Side-chain swaps in an antibody Fv against vesicle-associated membrane protein 7-like

The surface covered by this antibody takes in one face of a helix, the neighbouring strands and several loops, one of them acidic. It belongs to a vesicle-associated membrane protein 7-like sequence from Euteleostomi, possibly a single domain of the protein. All structures and binding effects here are computed predictions, not laboratory measurements.

Target: MAILFAVVARSCTILAKHAWCGGNFLEVTEQILAKIPSENNKLTYSHGSYLFHYICHDRIIYLCITDDDFERSRAFSFLGEVKKRFQTTYGSRAQTALPYAMKSEFPSTLMAQM

Starting Fv: VH: QVQLVQSGAEVKKPGSSVKVSCKASGGMFLLMRISWVRQAPGQGLEWMGWIDLLIGKTNYAQKFQGRVIITADESSNTAYMELNSLKSEDTAVYYCAKKELSLIYSGGKLRVRINIIWGQGTMVTVSS VL: DIVLTQTPLSLPVSLGDQASISCRSSQSLLNSNGNNKLHWYLQKPGQSPKLLIYKASNRASGVPDRFSGSGSGTDFTLKISRVEAEDLGVYFCSQDTPNYPITFGAGTKLELK

Backbone model:
Amino acid sequence: MAILFAVVARSCTILAKHAWCGGNFLEVTEQILAKIPSENNKLTYSHGSYLFHYICHDRIIYLCITDDDFERSRAFSFLGEVKKRFQTTYGSRAQTALPYAMKSEFPSTLMAQM
Amino acid sequence: QVQLVQSGAEVKKPGSSVKVSCKASGGMFLLMRISWVRQAPGQGLEWMGWIDLLIGKTNYAQKFQGRVIITADESSNTAYMELNSLKSEDTAVYYCAKKELSLIYSGGKLRVRINIIWGQGTMVTVSS
Amino acid sequence: DIVLTQTPLSLPVSLGDQASISCRSSQSLLNSNGNNKLHWYLQKPGQSPKLLIYKASNRASGVPDRFSGSGSGTDFTLKISRVEAEDLGVYFCSQDTPNYPITFGAGTKLELK
Repeated sequence: MAILFAVVARSCTILAKHAWCGGNFLEVTEQILAKIPSENNKLTYSHGSYLFHYICHDRIIYLCITDDDFERSRAFSFLGEVKKRFQTTYGSRAQTALPYAMKSEFPSTLMAQM
Repeated sequence: QVQLVQSGAEVKKPGSSVKVSCKASGGMFLLMRISWVRQAPGQGLEWMGWIDLLIGKTNYAQKFQGRVIITADESSNTAYMELNSLKSEDTAVYYCAKKELSLIYSGGKLRVRINIIWGQGTMVTVSS
Repeated sequence: DIVLTQTPLSLPVSLGDQASISCRSSQSLLNSNGNNKLHWYLQKPGQSPKLLIYKASNRASGVPDRFSGSGSGTDFTLKISRVEAEDLGVYFCSQDTPNYPITFGAGTKLELK
């Protein structure tokens, strides 16, 4: 599948992440997260050779990186499922969660979508 | 916008090596996949390989496997292509190129547009 | 490796003519998401190649609408409805199918009669 990296973040604080391959995702993600406004929204934007898809809801950002061949509707379906599982497990606690607190939940959600 | 500027022309002897640089400006280097493509005089285009800075991988065409090394230096936003054990048939213009994605609204829909940014080319001449 | 065969290799035209260039692939270029991984470039003398058409039928930025691409799977066509002087040069098809090396056709030289 062409999803390369996914992250759940509060503002610029990464709560969970997963990479389907090695790479420089952390450094890139920090720069990308800084560009995302705090209002509820879902958007795609491009930078370089890649697409970034995100859902922002209640200041939690659900983001993935894809190539140009991956359908946007599939990317948002994946992020919607990640968001659903995250909200079910953590709800308001996400607002105070420590970095990477959600790591074990993220891999399970990804397997369900792959 | 993103620009790719390559090092100058080189004249090399058979058996030596050449290292061509490709400096990127106007974008985030770690989000680039940079390909190297060569063209012998009067001939078609030949893909040599790419380096992808996001995923940290290289990929080489079989013909060049073992002779080509593609690297990058993040601090200078520069990619390099090194070709070893040069032969006269390696005389060519060497290009770096990268895919650049953009988004455009058309008919009320968001569409992904592709462009390719090319370096100006570097002539490498291999002669005895 | 995926082989791309272009025909013709040379295409003499007069300005204002229609031109048609074929690219045939040794295997399907249709990706699982419905995109054909076939692209067209123009290279003018002394210049770097320029992307004209990506994914079989999409014009790149700044490419006039007299250029169109069609086809799917293994057979692709580039058409120029009215050839202009700036269109002269060598046209290449290229493919970037996942998990295969990138390859190019041998080229078609569009030149004046």

H: and L: mark the antibody's heavy and light chains, each numbered sequentially, and residues without a prefix belong to the target. Each variant is made from, and compared with, the parent sequence, meaning the best design so far.

The first variant is H:Leu30→Arg/H:Ile114→Leu. H:Leu30, in CDR-H1, lies against Asn24 and the helix residues Glu27 and Val28, while H:Ile114 in CDR-H3 only grazes Asp68. The pair is predicted to be harmful. The arginine forms a salt bridge with Glu27 and still touches Val28, and H:Leu114 remains peripheral. However, H:Met28 loses Gln31, H:Glu100 loses Gly48, and the backbone hydrogen bond from H:Leu53 to Asn24 disappears. One new charge pair apparently does not repay this loosening.

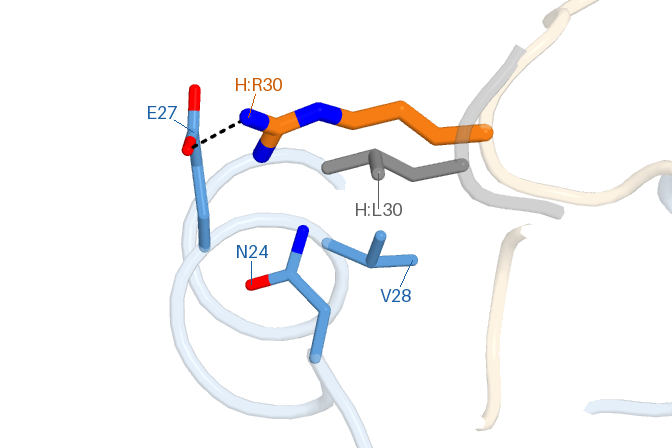
H:Leu30→Arg beside Asn24, Glu27 and Val28, with the old side chain gray, the new one orange and target residues blue. The close-ups each come from a single predicted structure, whose polar contacts are dashed; the text counts only contacts that most of the models share.

H:Leu101→Asn/H:Ser102→Gln alters CDR-H3. The leucine's backbone hydrogen-bonds to Ser46 and Gly48, and it nestles against Ser49, Tyr50, Leu51 and Asp68. The serine just brushes Ser46. This variant is predicted to be very harmful. Asparagine hydrogen-bonds to Asp68 and the Gly48 backbone but gives up the packing, the glutamine finds no steady partner, and CDR-H1 and CDR-H2 lose contacts too. A polar amide probably makes a poor substitute for leucine against Tyr50 and Leu51, though the two swaps are not separated.

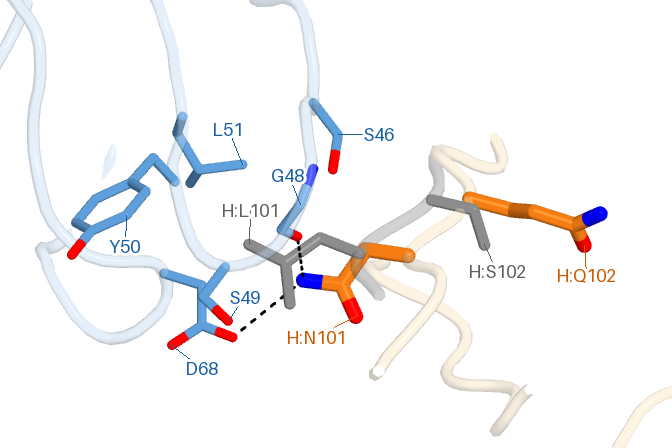
H:Leu101→Asn/H:Ser102→Gln with Ser46, Gly48, Ser49, Tyr50, Leu51 and Asp68.

H:Met28→Asn replaces a CDR-H1 residue resting on Gln31 of the helix. The swap is predicted to be harmless, with no gain either. Asparagine hydrogen-bonds to Gln31, plausibly an even trade for packing against a polar partner, and H:Leu30 slips off Asn24. The parent sequence stays.

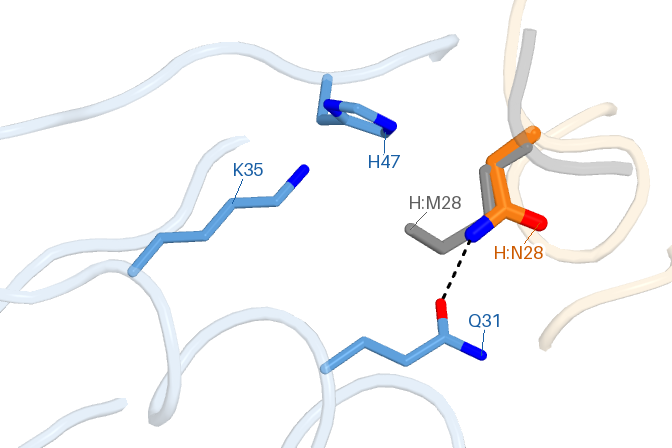
H:Met28→Asn near Gln31, Lys35 and His47.

In H:Leu103→Phe/H:Leu110→Phe, two CDR-H3 leucines become aromatic. The first lies along Thr44, Tyr45 and Ser46, and the second leans on Arg72. The change is predicted to be harmful. The rings add contacts with Leu51 and Thr44 respectively, and H:Ile55 reaches Phe25, but H:Leu30 leaves Asn24 and Val28 and H:Glu100 leaves Gly48. Extra bulk at one side may shift how the rest of the antibody sits.

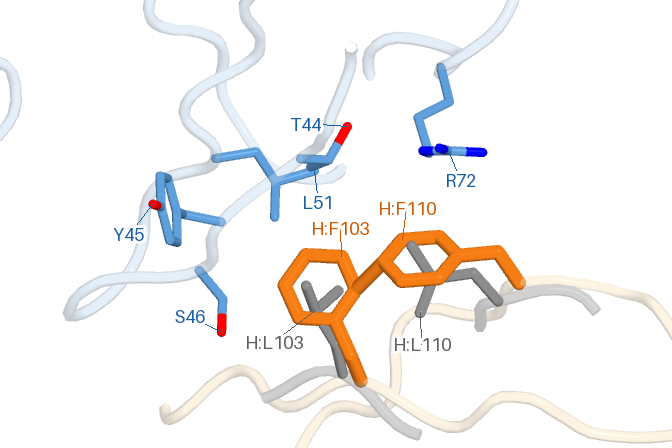
H:Leu103→Phe/H:Leu110→Phe with Thr44, Tyr45, Ser46, Leu51 and Arg72.

Next comes H:Leu30→Pro/H:Glu100→Asp, changing the leucine on Asn24, Glu27 and Val28 and the CDR-H3 glutamate against Gly48. It is predicted to be severely harmful, and the antibody can no longer be placed with confidence. Proline could distort CDR-H1 and the shorter acid could unsettle CDR-H3, but there are no reliable contacts to decide between them.

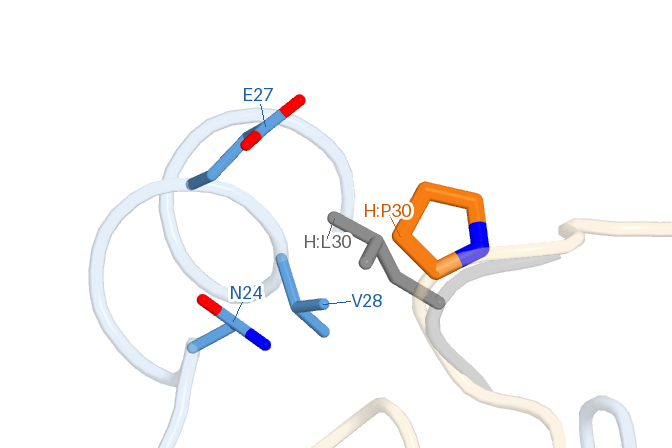
H:Leu30→Pro near Asn24, Glu27 and Val28, with the variant laid onto the parent's pose.

H:Leu30→Phe/H:Leu101→Pro changes that same helix contact together with the leucine that spans Ser46, Gly48 to Leu51, and Asp68. This pair is predicted to be highly harmful, again leaving the binding geometry uncertain. Proline has no backbone NH and restricts the chain, which probably suits a position with backbone hydrogen bonds poorly. The phenylalanine may also contribute.

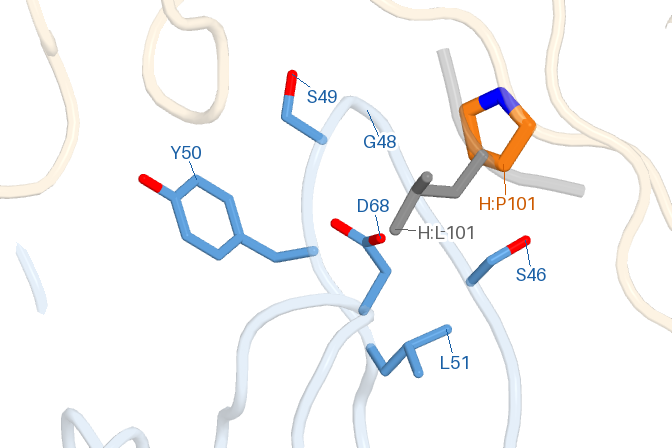
H:Leu101→Pro with Ser46, Gly48 to Leu51, and Asp68, with the variant laid onto the parent's pose.

H:Leu110→Ile moves the branch point of the side chain touching Arg72. It is predicted to be harmless, though not an improvement, and is not kept. Isoleucine holds the same contact, suggesting that either aliphatic shape serves.

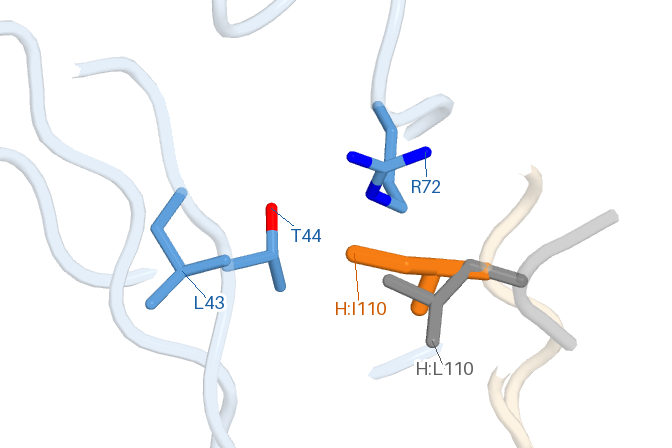
H:Leu110→Ile near Leu43, Thr44 and Arg72.

On the light chain, L:Asn35→Leu alters a CDR-L1 residue that only skims Asp69. The predicted effect is harmless but no better, so the parent sequence stands. Leucine makes fuller contact with Asp69, yet a hydrocarbon presumably gains little beside a carboxylate.

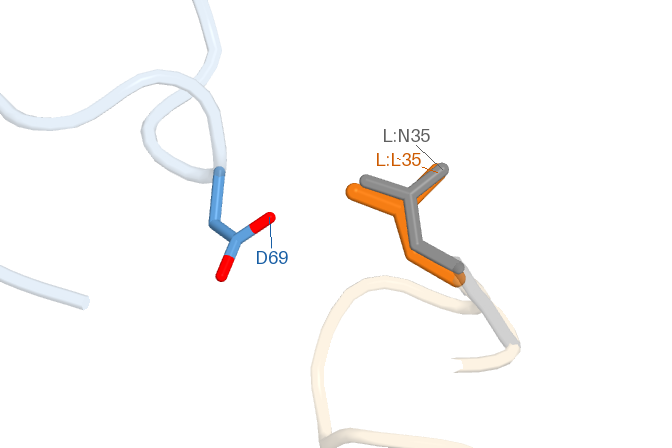
L:Asn35→Leu beside Asp69.

H:Leu101→Asn/H:Ser102→Arg returns to the leucine against Tyr50 and Leu51 and the serine at the fringe of Ser46. The variant is predicted to be very harmful, and no dependable binding arrangement emerges. All three variants lacking H:Leu101 fare much worse, which points to that leucine, although each carries a second swap.

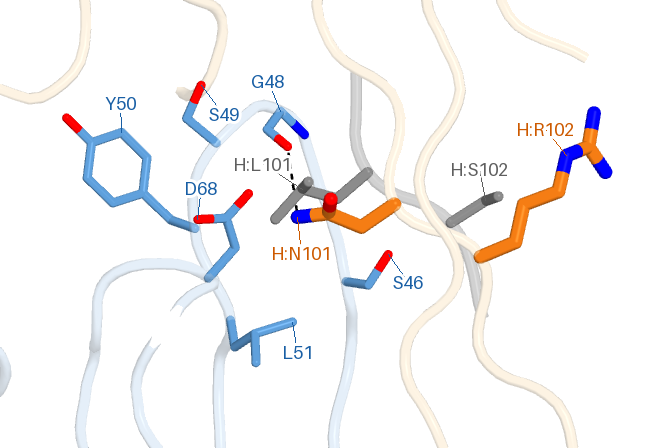
H:Leu101→Asn/H:Ser102→Arg shown with Ser46, Gly48 to Leu51, and Asp68.

H:Gly56→Arg adds a side chain in CDR-H2, where glycine makes only glancing contact with Gly23. The swap is predicted to be helpful and enters the parent sequence. Arginine lies across Gly23 and Asn24 and hydrogen-bonds to the Gly23 backbone. Its length and hydrogen-bond donors seem well suited to a glycine-rich loop whose backbone is accessible.

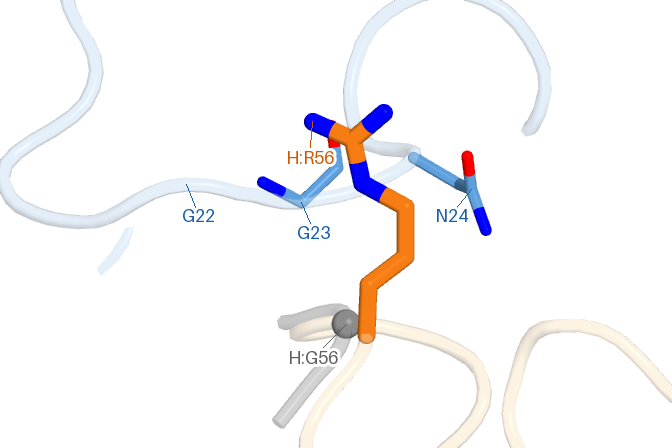
H:Gly56→Arg beside Gly22, Gly23 and Asn24.

Nearby, H:Leu54→Ser shrinks a residue that sits among Phe25, Val28 and Tyr50 and shares a backbone hydrogen bond with Asn24. This single swap is predicted to be strongly harmful. Serine keeps the backbone bond, still touches both rings and even hydrogen-bonds to Tyr50, but it no longer reaches Val28. H:Leu30 loses Glu27, and the hydrogen bonds from H:Leu31 to Ser49 and H:Arg56 to Gly23 vanish. The leucine likely fills a hydrophobic hollow and steadies the contacts around it.

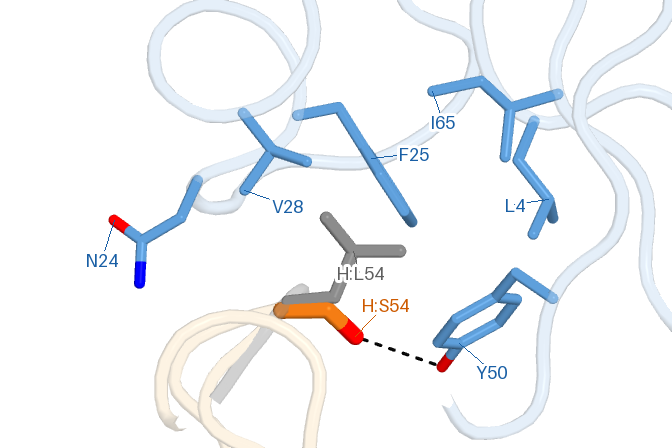
H:Leu54→Ser among Leu4, Asn24, Phe25, Val28, Tyr50 and Ile65.

H:Lys109→Asp reverses a CDR-H3 charge that has no steady contact with the target. It is predicted to be helpful and is carried forward. The aspartate has no steady partner either. Elsewhere, H:Leu31 gains Tyr50, and H:Arg56 moves its hydrogen bond from Gly23 to Asn24. The contacts do not explain the gain, which may come indirectly through loop shape or charge.

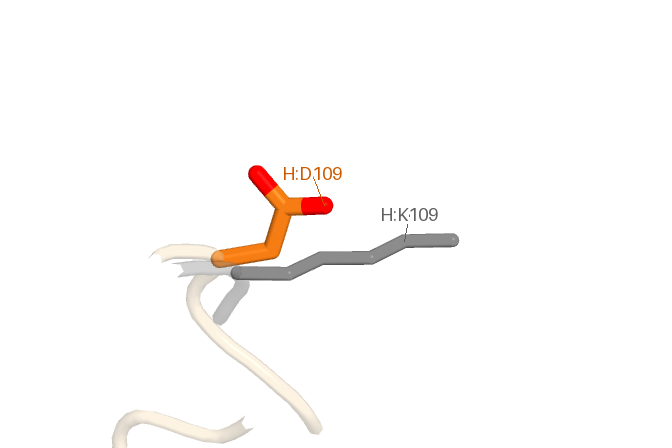
H:Lys109→Asp, with no target residue close enough to be drawn.

H:Leu31→Ala/H:Lys98→Gln involves two loops. H:Leu31 in CDR-H1 touches Val28, His47, Tyr50 and Phe52 and bonds backbone to backbone with Ser49, while H:Lys98 in CDR-H3 hardly meets Gly48. Together the swaps are predicted to be helpful, and both join the parent sequence. Alanine retains only His47 and the Ser49 bond. The glutamine now hydrogen-bonds to Ser49, H:Arg33 gains a backbone hydrogen bond with it, and H:Arg56 regains its bond to Gly23. Less bulk may let the loops settle around Ser49, but neither swap can be credited alone.

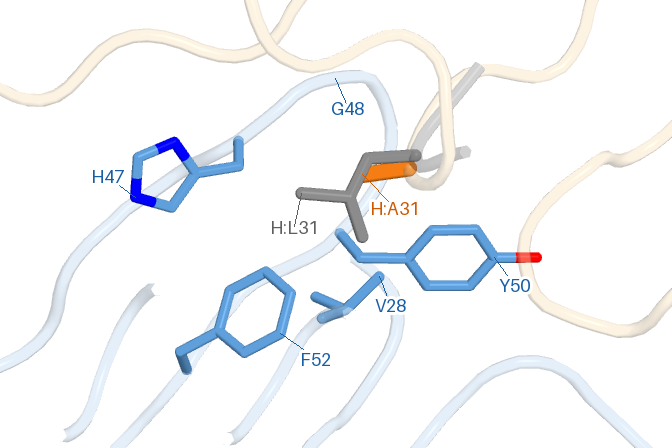
H:Leu31→Ala near Val28, His47, Gly48, Tyr50 and Phe52.

H:Met28→Asn/L:Asn31→Lys repeats an earlier swap in a new setting. H:Met28 now touches Val28 and His47 as well as Gln31, and L:Asn31 in CDR-L1 lightly brushes Met1 and Asp69. The combination is predicted to be harmful. H:Asn28 touches and hydrogen-bonds to His47 but loses the helix, and the lysine makes no steady contact despite the nearby acid. Methionine may matter more now that it covers Val28, which H:Ala31 has left, or the lysine may be responsible.

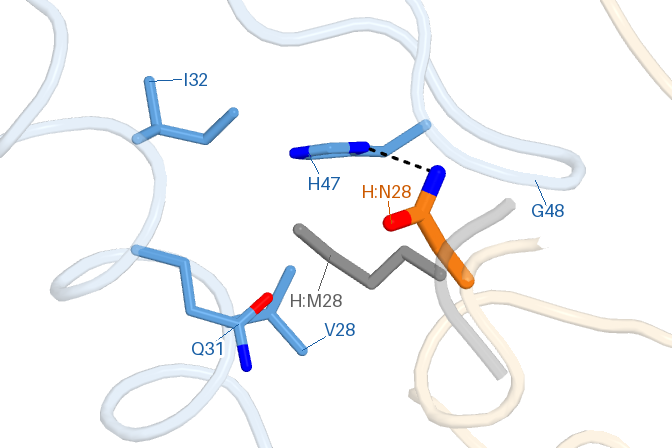
H:Met28→Asn with Val28, Gln31, Ile32, His47 and Gly48.

L:Asn31→Tyr puts a ring at that same marginal contact with Met1 and Asp69. It is predicted to be harmless, without clear benefit, and is not adopted. Tyrosine rests against both residues and L:Asn33 gains a hydrogen bond to Asp69, so added contact at this polar edge seems to count for little.

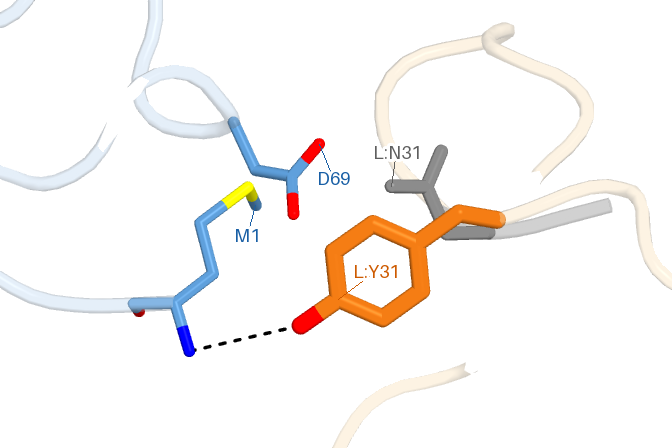
L:Asn31→Tyr beside Met1 and Asp69.

The best design overall carries H:Leu31→Ala/H:Gly56→Arg/H:Lys98→Gln/H:Lys109→Asp on an unchanged light chain. It is predicted to be a large improvement on the start, with a confidently modelled interface.

Final Fv: VH: QVQLVQSGAEVKKPGSSVKVSCKASGGMFLAMRISWVRQAPGQGLEWMGWIDLLIRKTNYAQKFQGRVIITADESSNTAYMELNSLKSEDTAVYYCAQKELSLIYSGGDLRVRINIIWGQGTMVTVSS VL: DIVLTQTPLSLPVSLGDQASISCRSSQSLLNSNGNNKLHWYLQKPGQSPKLLIYKASNRASGVPDRFSGSGSGTDFTLKISRVEAEDLGVYFCSQDTPNYPITFGAGTKLELK

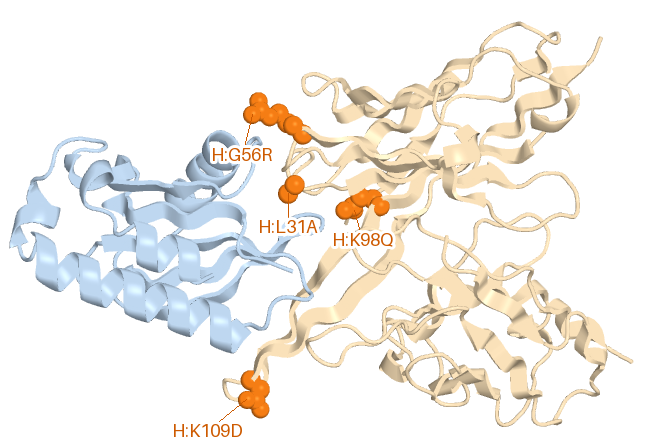
The final complex, with the target pale blue, the antibody pale orange and side chains that differ from the start as orange spheres.

Against this target, the predictions favor two hydrophobic anchors on either side of Tyr50. One is leucine at H:54, against Phe25 and Val28. The other, supported only by paired swaps, is leucine at H:101, against Leu51 and with its backbone bonded to Ser46 and Gly48. Around them, the favored arrangement has arginine at H:56 on the Gly23 loop, alanine at H:31 together with glutamine at H:98 around Ser49, and aspartate over lysine at H:109. It retains H:Met28 and H:Leu30 on the helix, H:Leu103 along the strand, and an aliphatic residue at H:110 on Arg72. H:Lys99, L:Lys37 and L:Lys55 supply salt bridges to Asp68 and Asp69, though their importance is untested.

The predictions disfavor polar replacements for the anchors, even those that add hydrogen bonds, as well as the variants with proline at H:30 or H:101 and with phenylalanine at both H:103 and H:110. Extra bulk near Asp69 is tolerated but brings no predicted gain, and a new contact is best judged alongside whatever it displaces elsewhere.